Biochemist: Which surface of the bacterial ribonuclease VapC does this nanobody cover?

The target is MRPILLDTNAYSDFMQGVADIVEIIALADRIYLSSTVLGELLSGFAVGKREAQNRLELTKFLRSPRVEILSITDSTADFYATIYANLRRKGRPIPTNDMWIAASAMECGAILITRDQHFAHIENLRLGQTAADIMP

The starting binder is QLQLVETGGGLVKPGGSLRLSCVVSGFNISLYYLAWVRQAPGKELEWVSDILPILDSIYYADSVKGRFTISTDNAKNTLYLQMSSLKPEDTAVYYCARGGIGNSAGMDYWGQGTQVTVSS

Co-folded model of the target and the binder:
């Protein structure tokens, strides 16, 4: 089974108990968070009213043996450059953080779990929103 | 109807072992935080251990690390606390409780409690 990578909203949906993401998490063998997603989560916590509580919840999530944080490396940058060039040729710019998230997903062969339609413009990126989308 | 029912408490000598069980009905235990919380006489509630089975995420308080083991049996819808190397300070009423995935503020359902007494 392919690993999954959660975007920022997918993590938040899990914490709210959203049924589709809960089922995805239950079935997945390996769950990634990229450093870019972590940065978005932590910055949101830092400007919000519940930082300590939100950080504790994230710590508990990261304790799972099925969860792994992905670093950005020179290999990730190669995927990023390909994404950037393809989107530029199409005239379809997307936010920089979304390109890094997609690069991380493609680098590790993961299905990106997201509701964000920006990702649909990226060639060869596997996307999922439901448990059916992650099954072989 | 949601129910959590603790069993397995009793009197044990220091250094002994007990296994507490919490039989759950009315919900799927794999989808919630499940916790053991204890209250010694005259003291506030103390968080002992919790588990989120869907993620295999486990926590232990420092006071019980290495001595207690939390686990679940999904087929029996049951939460366990295996207690070893028991000390007099472990004497308390032990509760099992349920909370939501993203709710660190509270447990919404509690069992009746089971008494553990560690004494010579």
């Amino acid at each position: 089974m392919r690993p999954i990578l959660l975007d920022t909203n997918a993590y938040s949906d899990f914490m709210q108990g959203v049924a589709d993401i809960v089922e995805i998490i239950a079935l997945a063998d390996r769950i990634y968070l990229s450093s870019t997603v972590l940065g978005e989560l932590l910055s949101g916590f830092a400007v919000g009213k519940r930082e300590a509580q939100n950080r504790l919840e994230l710590t508990k999530f990261l304790r799972s043996p099925r969860v792994e944080i992905l670093s950005i490396t020179d290999s990730t940058a190669d995927f990023y450059a390909t994404i950037y060039a393809n989107l530029r040729r199409k005239g379809r710019p997307i936010p920089t953080n979304d390109m890094w998230i997609a690069a991380s997903a493609m680098e590790c062969g993961a299905i990106l779990i997201t509701r964000d339609q920006h990702f649909a413009h990226i060639e060869n990126l596997r996307l999922g929103q439901t448990a059916a989308d992650i099954m072989p | 109807q949601l129910q959590l029912v603790e069993t397995g408490g009793g009197l044990v000598k220091p250094g002994g072992s007990l296994r507490l069980s919490c039989v759950v009905s009315g919900f799927n235990i794999s989808l919630y935080y499940l916790a053991w919380v204890r209250q010694a006489p005259g003291k506030e509630l103390e968080w002992v251990s919790d588990i989120l089975p869907i993620l295999d995420s486990i926590y232990y308080a420092d006071s019980v690390k290495g001595r207690f083991t939390i686990s679940t049996d999904n087929a029996k819808n049951t939460l366990y606390l295996q207690m070893s190397s028991l000390k007099p300070e472990d004497t308390a009423v032990y509760y099992c409780a349920r909370g939501g995935i993203g709710n660190s503020a509270g447990m919404d359902y509690w069992g009746q409690g089971t008494q553990v007494t560690v004494s010579s």

Structural biologist: A patch of helices and adjoining loops. Every structure and outcome here is predicted, not measured. With each chain numbered sequentially, the binder's CDR2 loop covers the target's hydrophobic Phe14, Ile25 and Phe61 and pairs with its Lys60, while CDR3 reaches its Met15 and Glu57.

Biochemist: What comes of giving the binder serine in place of Asp56 and proline in place of Ser104?

Structural biologist: It ranks worse than the start, with no reliable placement. Asp56 originally rests on target Pro65, and Ser104's backbone hydrogen-bonds to target Glu57, a geometry proline may disturb.

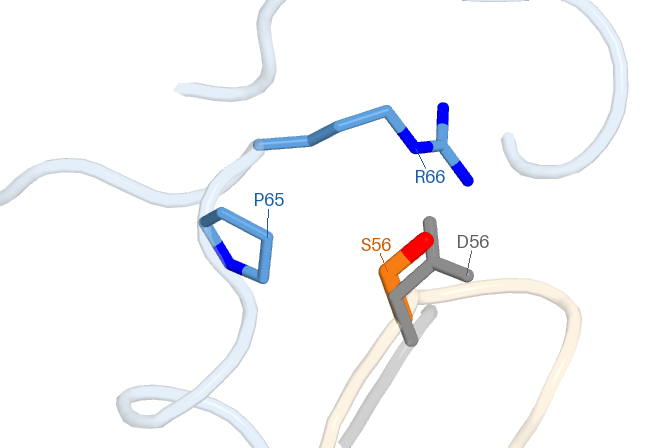
Serine in place of Asp56 near target Pro65 and Arg66, with the old side chain gray, the new orange and the target blue. These views use one predicted model apiece and draw its polar contacts as dashes; a bond that most other predictions lack is treated as absent in the text.

Biochemist: And glutamate in place of Ser57, with asparagine in place of Gly102?

Structural biologist: That underperforms in silico. The originals hydrogen-bond to the target backbone at Lys60 and Met15, respectively. Larger residues may not fit, though the new arrangement is uncertain.

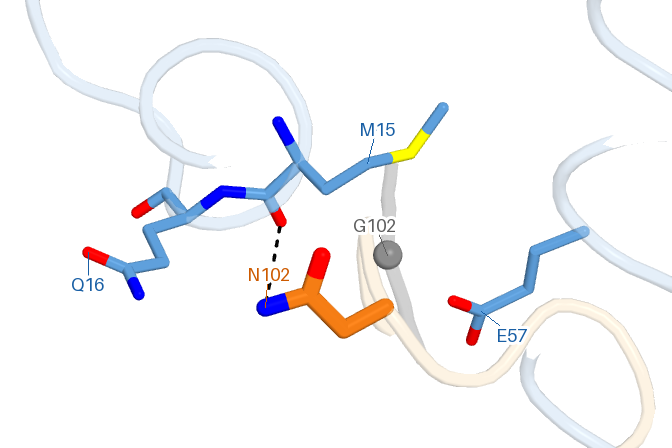
Asparagine in place of Gly102, near target Met15, Gln16 and Glu57.

Biochemist: Histidine in place of Leu55 and arginine in place of Ala105?

Structural biologist: The pair comes out behind, without a dependable pose. Ala105 has no steady partner, but Leu55 nestles among target Phe14, Ile25, Phe61 and Ser64, a largely greasy pocket that probably disfavors polar histidine.

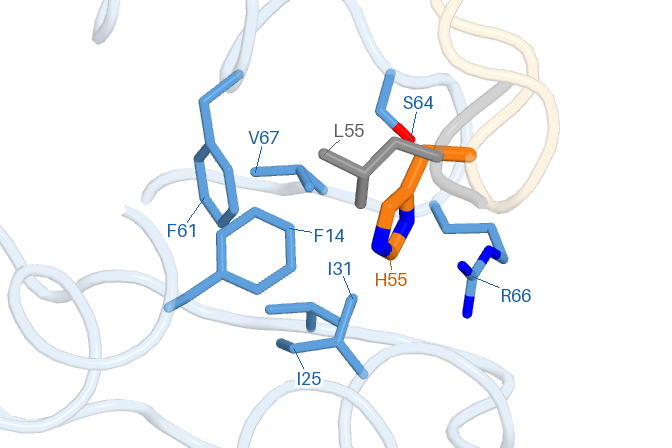
Histidine in place of Leu55, overlaid on the earlier pose near target Phe14 and Phe61.

Biochemist: What about isoleucine in place of Leu31 and methionine in place of Leu55?

Structural biologist: They rank about level, so the start remains the running best. Either residue at 31 grazes target Val22. Methionine, also flexible and hydrophobic, keeps leucine's pocket contacts and backbone hydrogen bond to target Ser64.

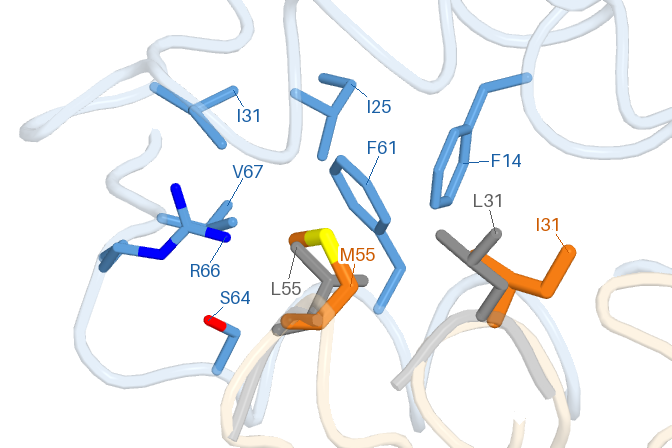
Methionine in place of Leu55 and isoleucine in place of Leu31, with target Phe14, Ile25 and Phe61.

Biochemist: Glycine in place of both Asp56 and Ile101?

Structural biologist: Binding is less likely, by the model, and the placement is unclear. Glycine removes side chains that lie against target Pro65, Phe14 and Met15, and may loosen both loops.

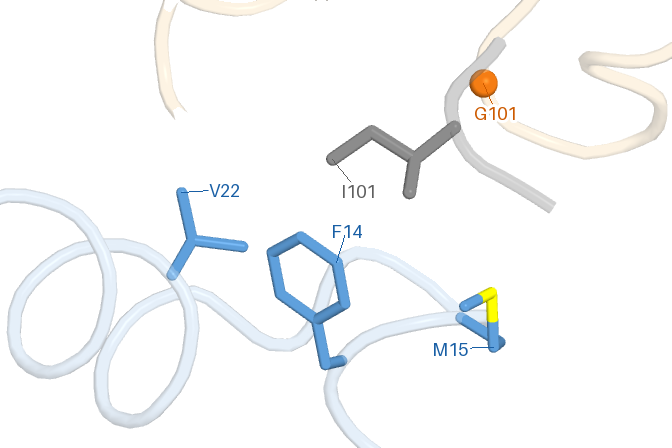
Glycine in place of Ile101, overlaid on the earlier pose near target Phe14 and Met15.

Biochemist: How about arginine in place of Tyr59 and methionine in place of Ser104?

Structural biologist: This ranks worse, and its contacts are unresolved. Tyr59 leans on target Arg63, which might repel another arginine; the change at 104 could also upset the backbone bond to target Glu57.

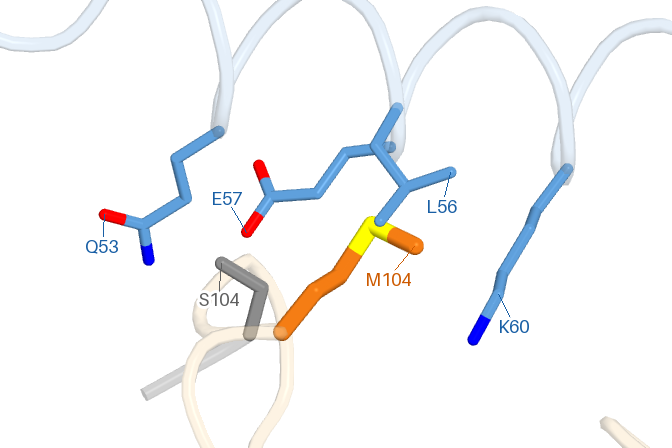
Methionine in place of Ser104, near target Glu57 and Lys60.

Biochemist: Arginine in place of Ile54, tryptophan in place of Ser57 and aspartate in place of Ile101?

Structural biologist: The trio underperforms in silico, with no convincing fit. Charges replace hydrophobic contacts with target Ala26, Phe14 and Met15, and a bulky ring replaces the serine bonded to target Lys60. Any of these could hurt.

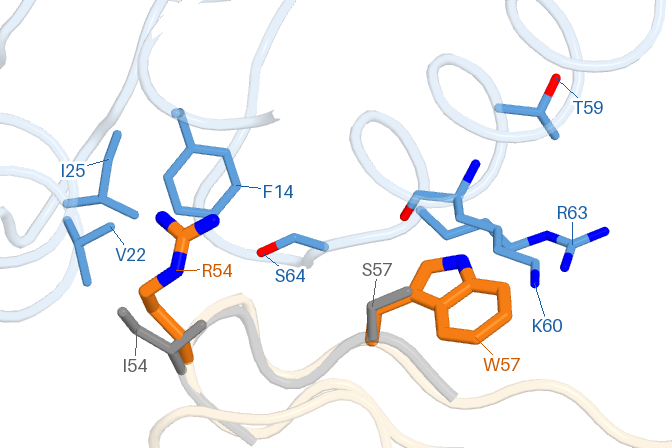
Tryptophan in place of Ser57 and arginine in place of Ile54, overlaid on the earlier pose near target Phe14 and Lys60.

Biochemist: Leucine in place of Ile54, glycine in place of Asn103 and arginine in place of Gly106?

Structural biologist: The trio outperforms the start in silico and becomes the running best. Leu54 keeps its contacts with target Ala26 and Arg66 and adds Phe14. Where Asn103 grazes target Glu57, Gly103 bonds backbone to backbone with Phe14, perhaps helped by glycine's flexibility. Arg106 only brushes target Gln53 and Glu57, and Ile101 loses its packing against Phe14 and Met15. No single change can take the credit.

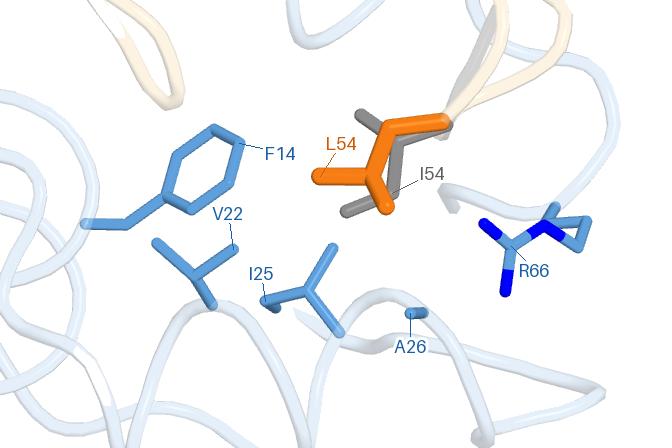
Leucine in place of Ile54, near target Phe14, Ala26 and Arg66.

Biochemist: What of phenylalanine in place of Leu52 and proline in place of Ile101?

Structural biologist: This ranks far better, and both are carried forward. Phe52 settles against target Phe14, which leucine hardly reaches, suggesting favorable aromatic packing. Pro101 trades packing on target Gly17 for glancing contacts, but may stiffen CDR3. Binder Tyr33 takes over from Ser57 in bonding to target Lys60's backbone, and Leu55 loses target Ile25.

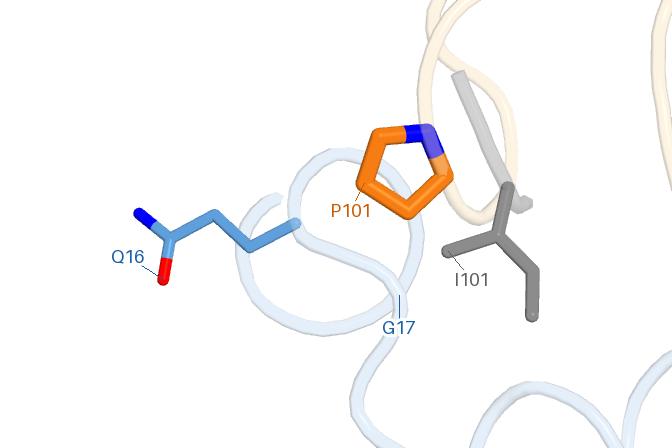
Proline in place of Ile101, near target Gln16 and Gly17.

Biochemist: Glutamine in place of both Leu55 and Ser57?

Structural biologist: That falls far behind the running best, with no trustworthy pose. Ser57 now only skims the target, so I suspect the cost lies in putting an amide where Leu55 meets target Phe14 and Phe61.

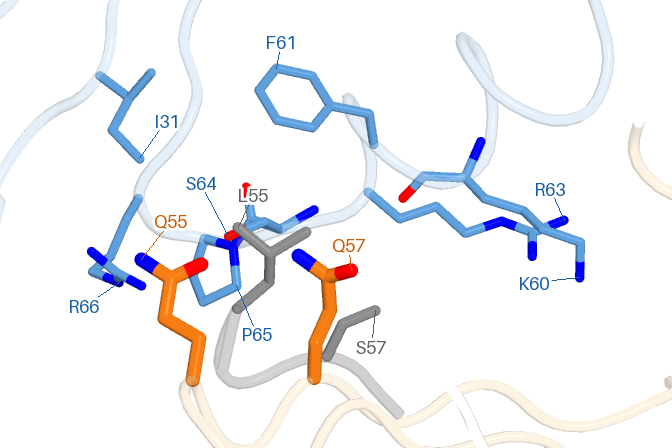
Glutamine in place of Leu55 and Ser57, overlaid on the earlier pose near target Phe61 and Ser64.

Biochemist: And arginine in place of Ala105, with glutamate in place of Arg106?

Structural biologist: Far less likely to bind, by the model, which cannot place it reliably. Ala105 by now hydrogen-bonds through its backbone to target Glu57 and sits against Lys60, where arginine could bring crowding and repulsion. Arg106 rests on target Gln53 near the like-charged Arg50, yet reversing its charge does not rescue the pair.

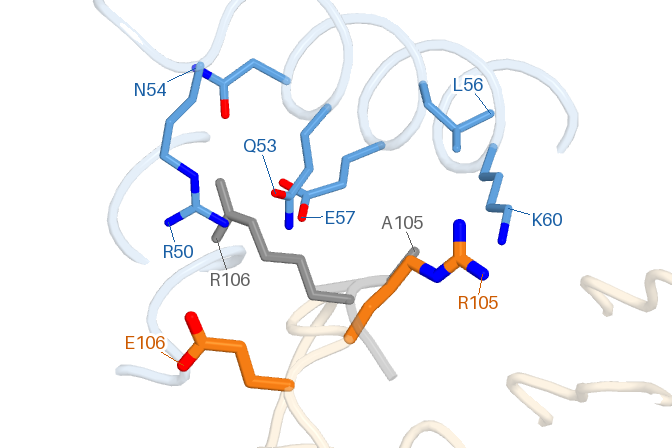
Arginine in place of Ala105 and glutamate in place of Arg106, near target Arg50, Glu57 and Lys60.

Biochemist: Glutamine in place of Asp50 and valine in place of Ser104?

Structural biologist: They rank far worse, leaving the pose in doubt. Ser104 makes only light contact at this stage, whereas Asp50 forms a salt bridge with target Lys60. Losing that charge is the likelier cause.

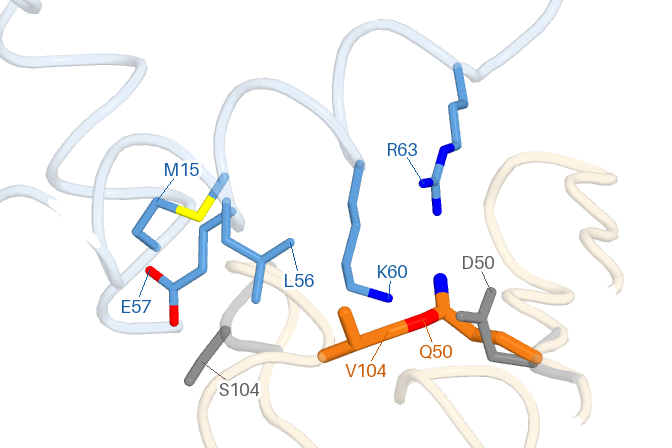
Valine in place of Ser104 and glutamine in place of Asp50, overlaid on the earlier pose near target Glu57 and Lys60.

Biochemist: Tyrosine in place of Leu55 and tryptophan in place of Gly103?

Structural biologist: These are predicted to destabilize the complex greatly, and no clear arrangement emerges. Tyrosine may overfill leucine's pocket, while tryptophan may prevent the close backbone approach to target Phe14.

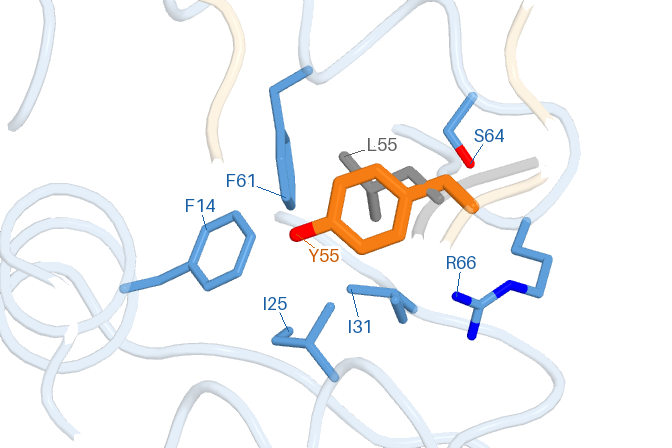
Tyrosine in place of Leu55, overlaid on the earlier pose near target Phe14 and Phe61.

Biochemist: What about the round with threonine in place of Ser57 and leucine in place of Tyr59?

Structural biologist: It comes out ahead, giving a new running best. Thr57 packs against target Arg63 and Ser64, which serine only skims, and Leu59 reaches target Lys60 as well as Arg63. Their nonpolar groups plausibly suit the long carbon stems of lysine and arginine, although Tyr33's hydrogen bond is lost.

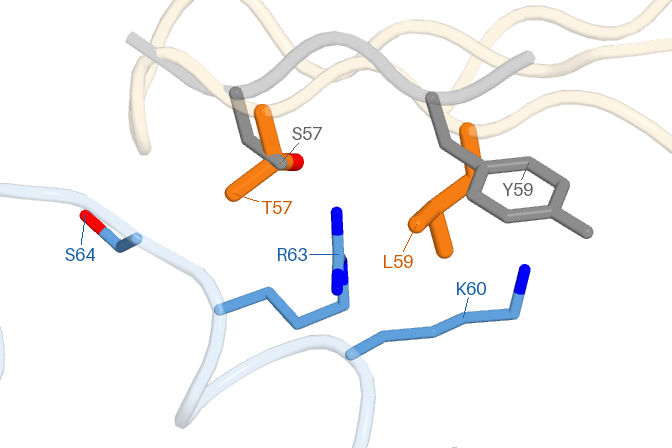
Threonine in place of Ser57 and leucine in place of Tyr59, near target Lys60, Arg63 and Ser64.

Biochemist: Isoleucine in place of Leu54 and tyrosine in place of Leu59?

Structural biologist: Restoring those ranks worse. Ile54 lacks the contact Leu54 now makes with target Ile25, and Tyr59 loses target Lys60 and merely grazes Arg63. Leucine's shape seems to fit better at one or both sites.

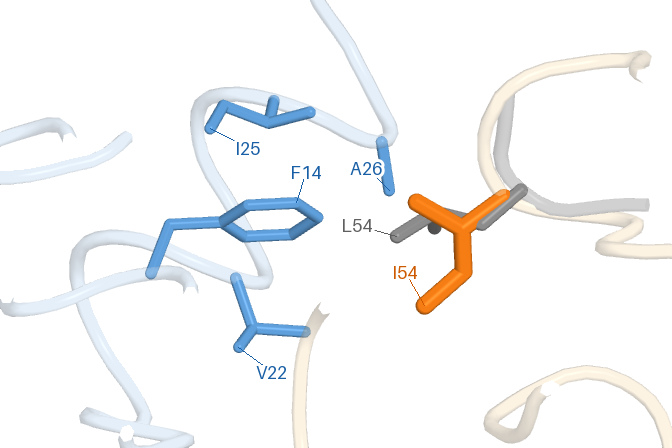
Isoleucine in place of Leu54, near target Phe14, Ile25 and Ala26.

Biochemist: Tyrosine in place of both Phe52 and Leu59, plus phenylalanine in place of Pro101?

Structural biologist: That underperforms badly in silico. Tyr59 again loses packing, but Tyr52 still meets target Phe14 and Phe101 stays peripheral, so the contacts don't fully explain so large a drop.

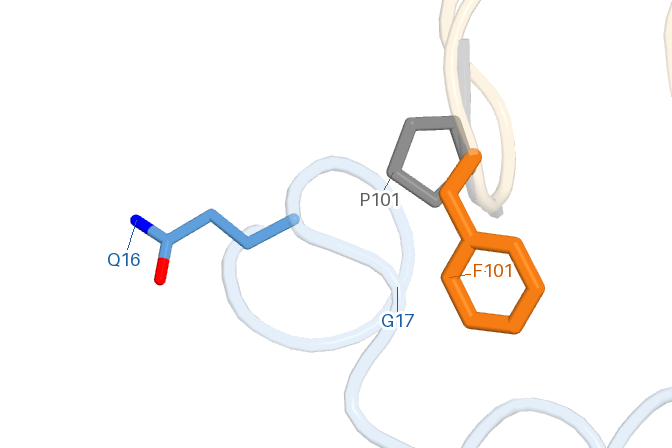
Phenylalanine in place of Pro101, near target Gln16 and Gly17.

Biochemist: Glutamine in place of Pro53 and tryptophan in place of Asp56?

Structural biologist: This ranks better, and both are kept. Neither residue at binder position 53 has a steady target contact. Asp56 by now touches target Pro65 and forms a salt bridge with Arg66; tryptophan lies against both, and its broad ring may more than repay the lost charge pair.

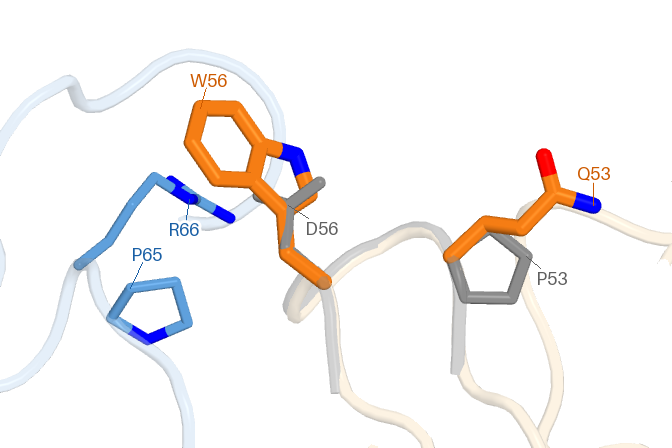
Tryptophan in place of Asp56 and glutamine in place of Pro53, with target Pro65 and Arg66.

Biochemist: Tryptophan in place of Asp50 and asparagine in place of Ala105?

Structural biologist: They come out far behind in the prediction. Trp50 touches target Lys60 but cannot form the salt bridge. Asn105 gives up target Glu57 and Lys60 for a hydrogen bond to target Gln53. Binder Ser104 gains a bond to Glu57, but Tyr33 and Thr57 lose their packing.

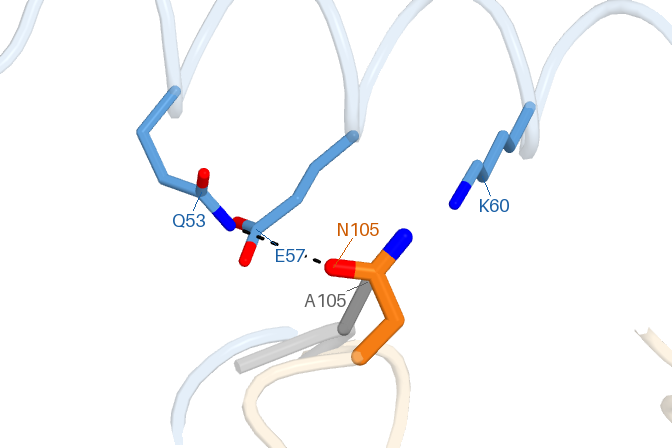
Asparagine in place of Ala105, near target Gln53, Glu57 and Lys60.

Biochemist: Which design is best overall?

Structural biologist: The one that gains Phe52, Gln53, Leu54, Trp56, Thr57, Leu59, Pro101, Gly103 and Arg106. It ranks far better than the start, with a confidently predicted interface.

Its sequence is QLQLVETGGGLVKPGGSLRLSCVVSGFNISLYYLAWVRQAPGKELEWVSDIFQLLWTILYADSVKGRFTISTDNAKNTLYLQMSSLKPEDTAVYYCARGGPGGSARMDYWGQGTQVTVSS

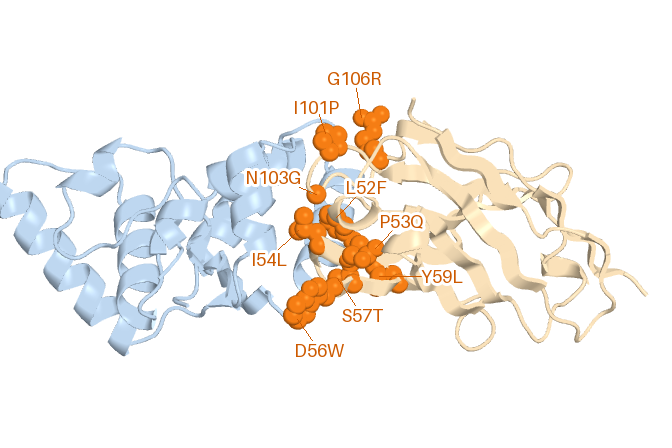
The final complex, with the target pale blue, the binder pale orange and side chains that differ from the start as orange spheres.

Biochemist: So what does this target want from a binder?

Structural biologist: The predictions favor a hydrophobic CDR2 around target Phe14: phenylalanine at 52 and leucines at 54 and 55, with methionine tolerated at 55 in the starting design. Along the target's stretch from Lys60 to Arg66, they favor packing by binder Tyr33, Trp56, Thr57 and Leu59, plus a negative Asp50 opposite Lys60. In CDR3, they favor small residues at 103 and 105, whose backbones bond to target Phe14 and Glu57.

Because the changes come in groups, individual preferences remain inferences. Still, the predictions argue against polar or aromatic residues at 55, bulk at 103 or 105, and removing the charge at 50.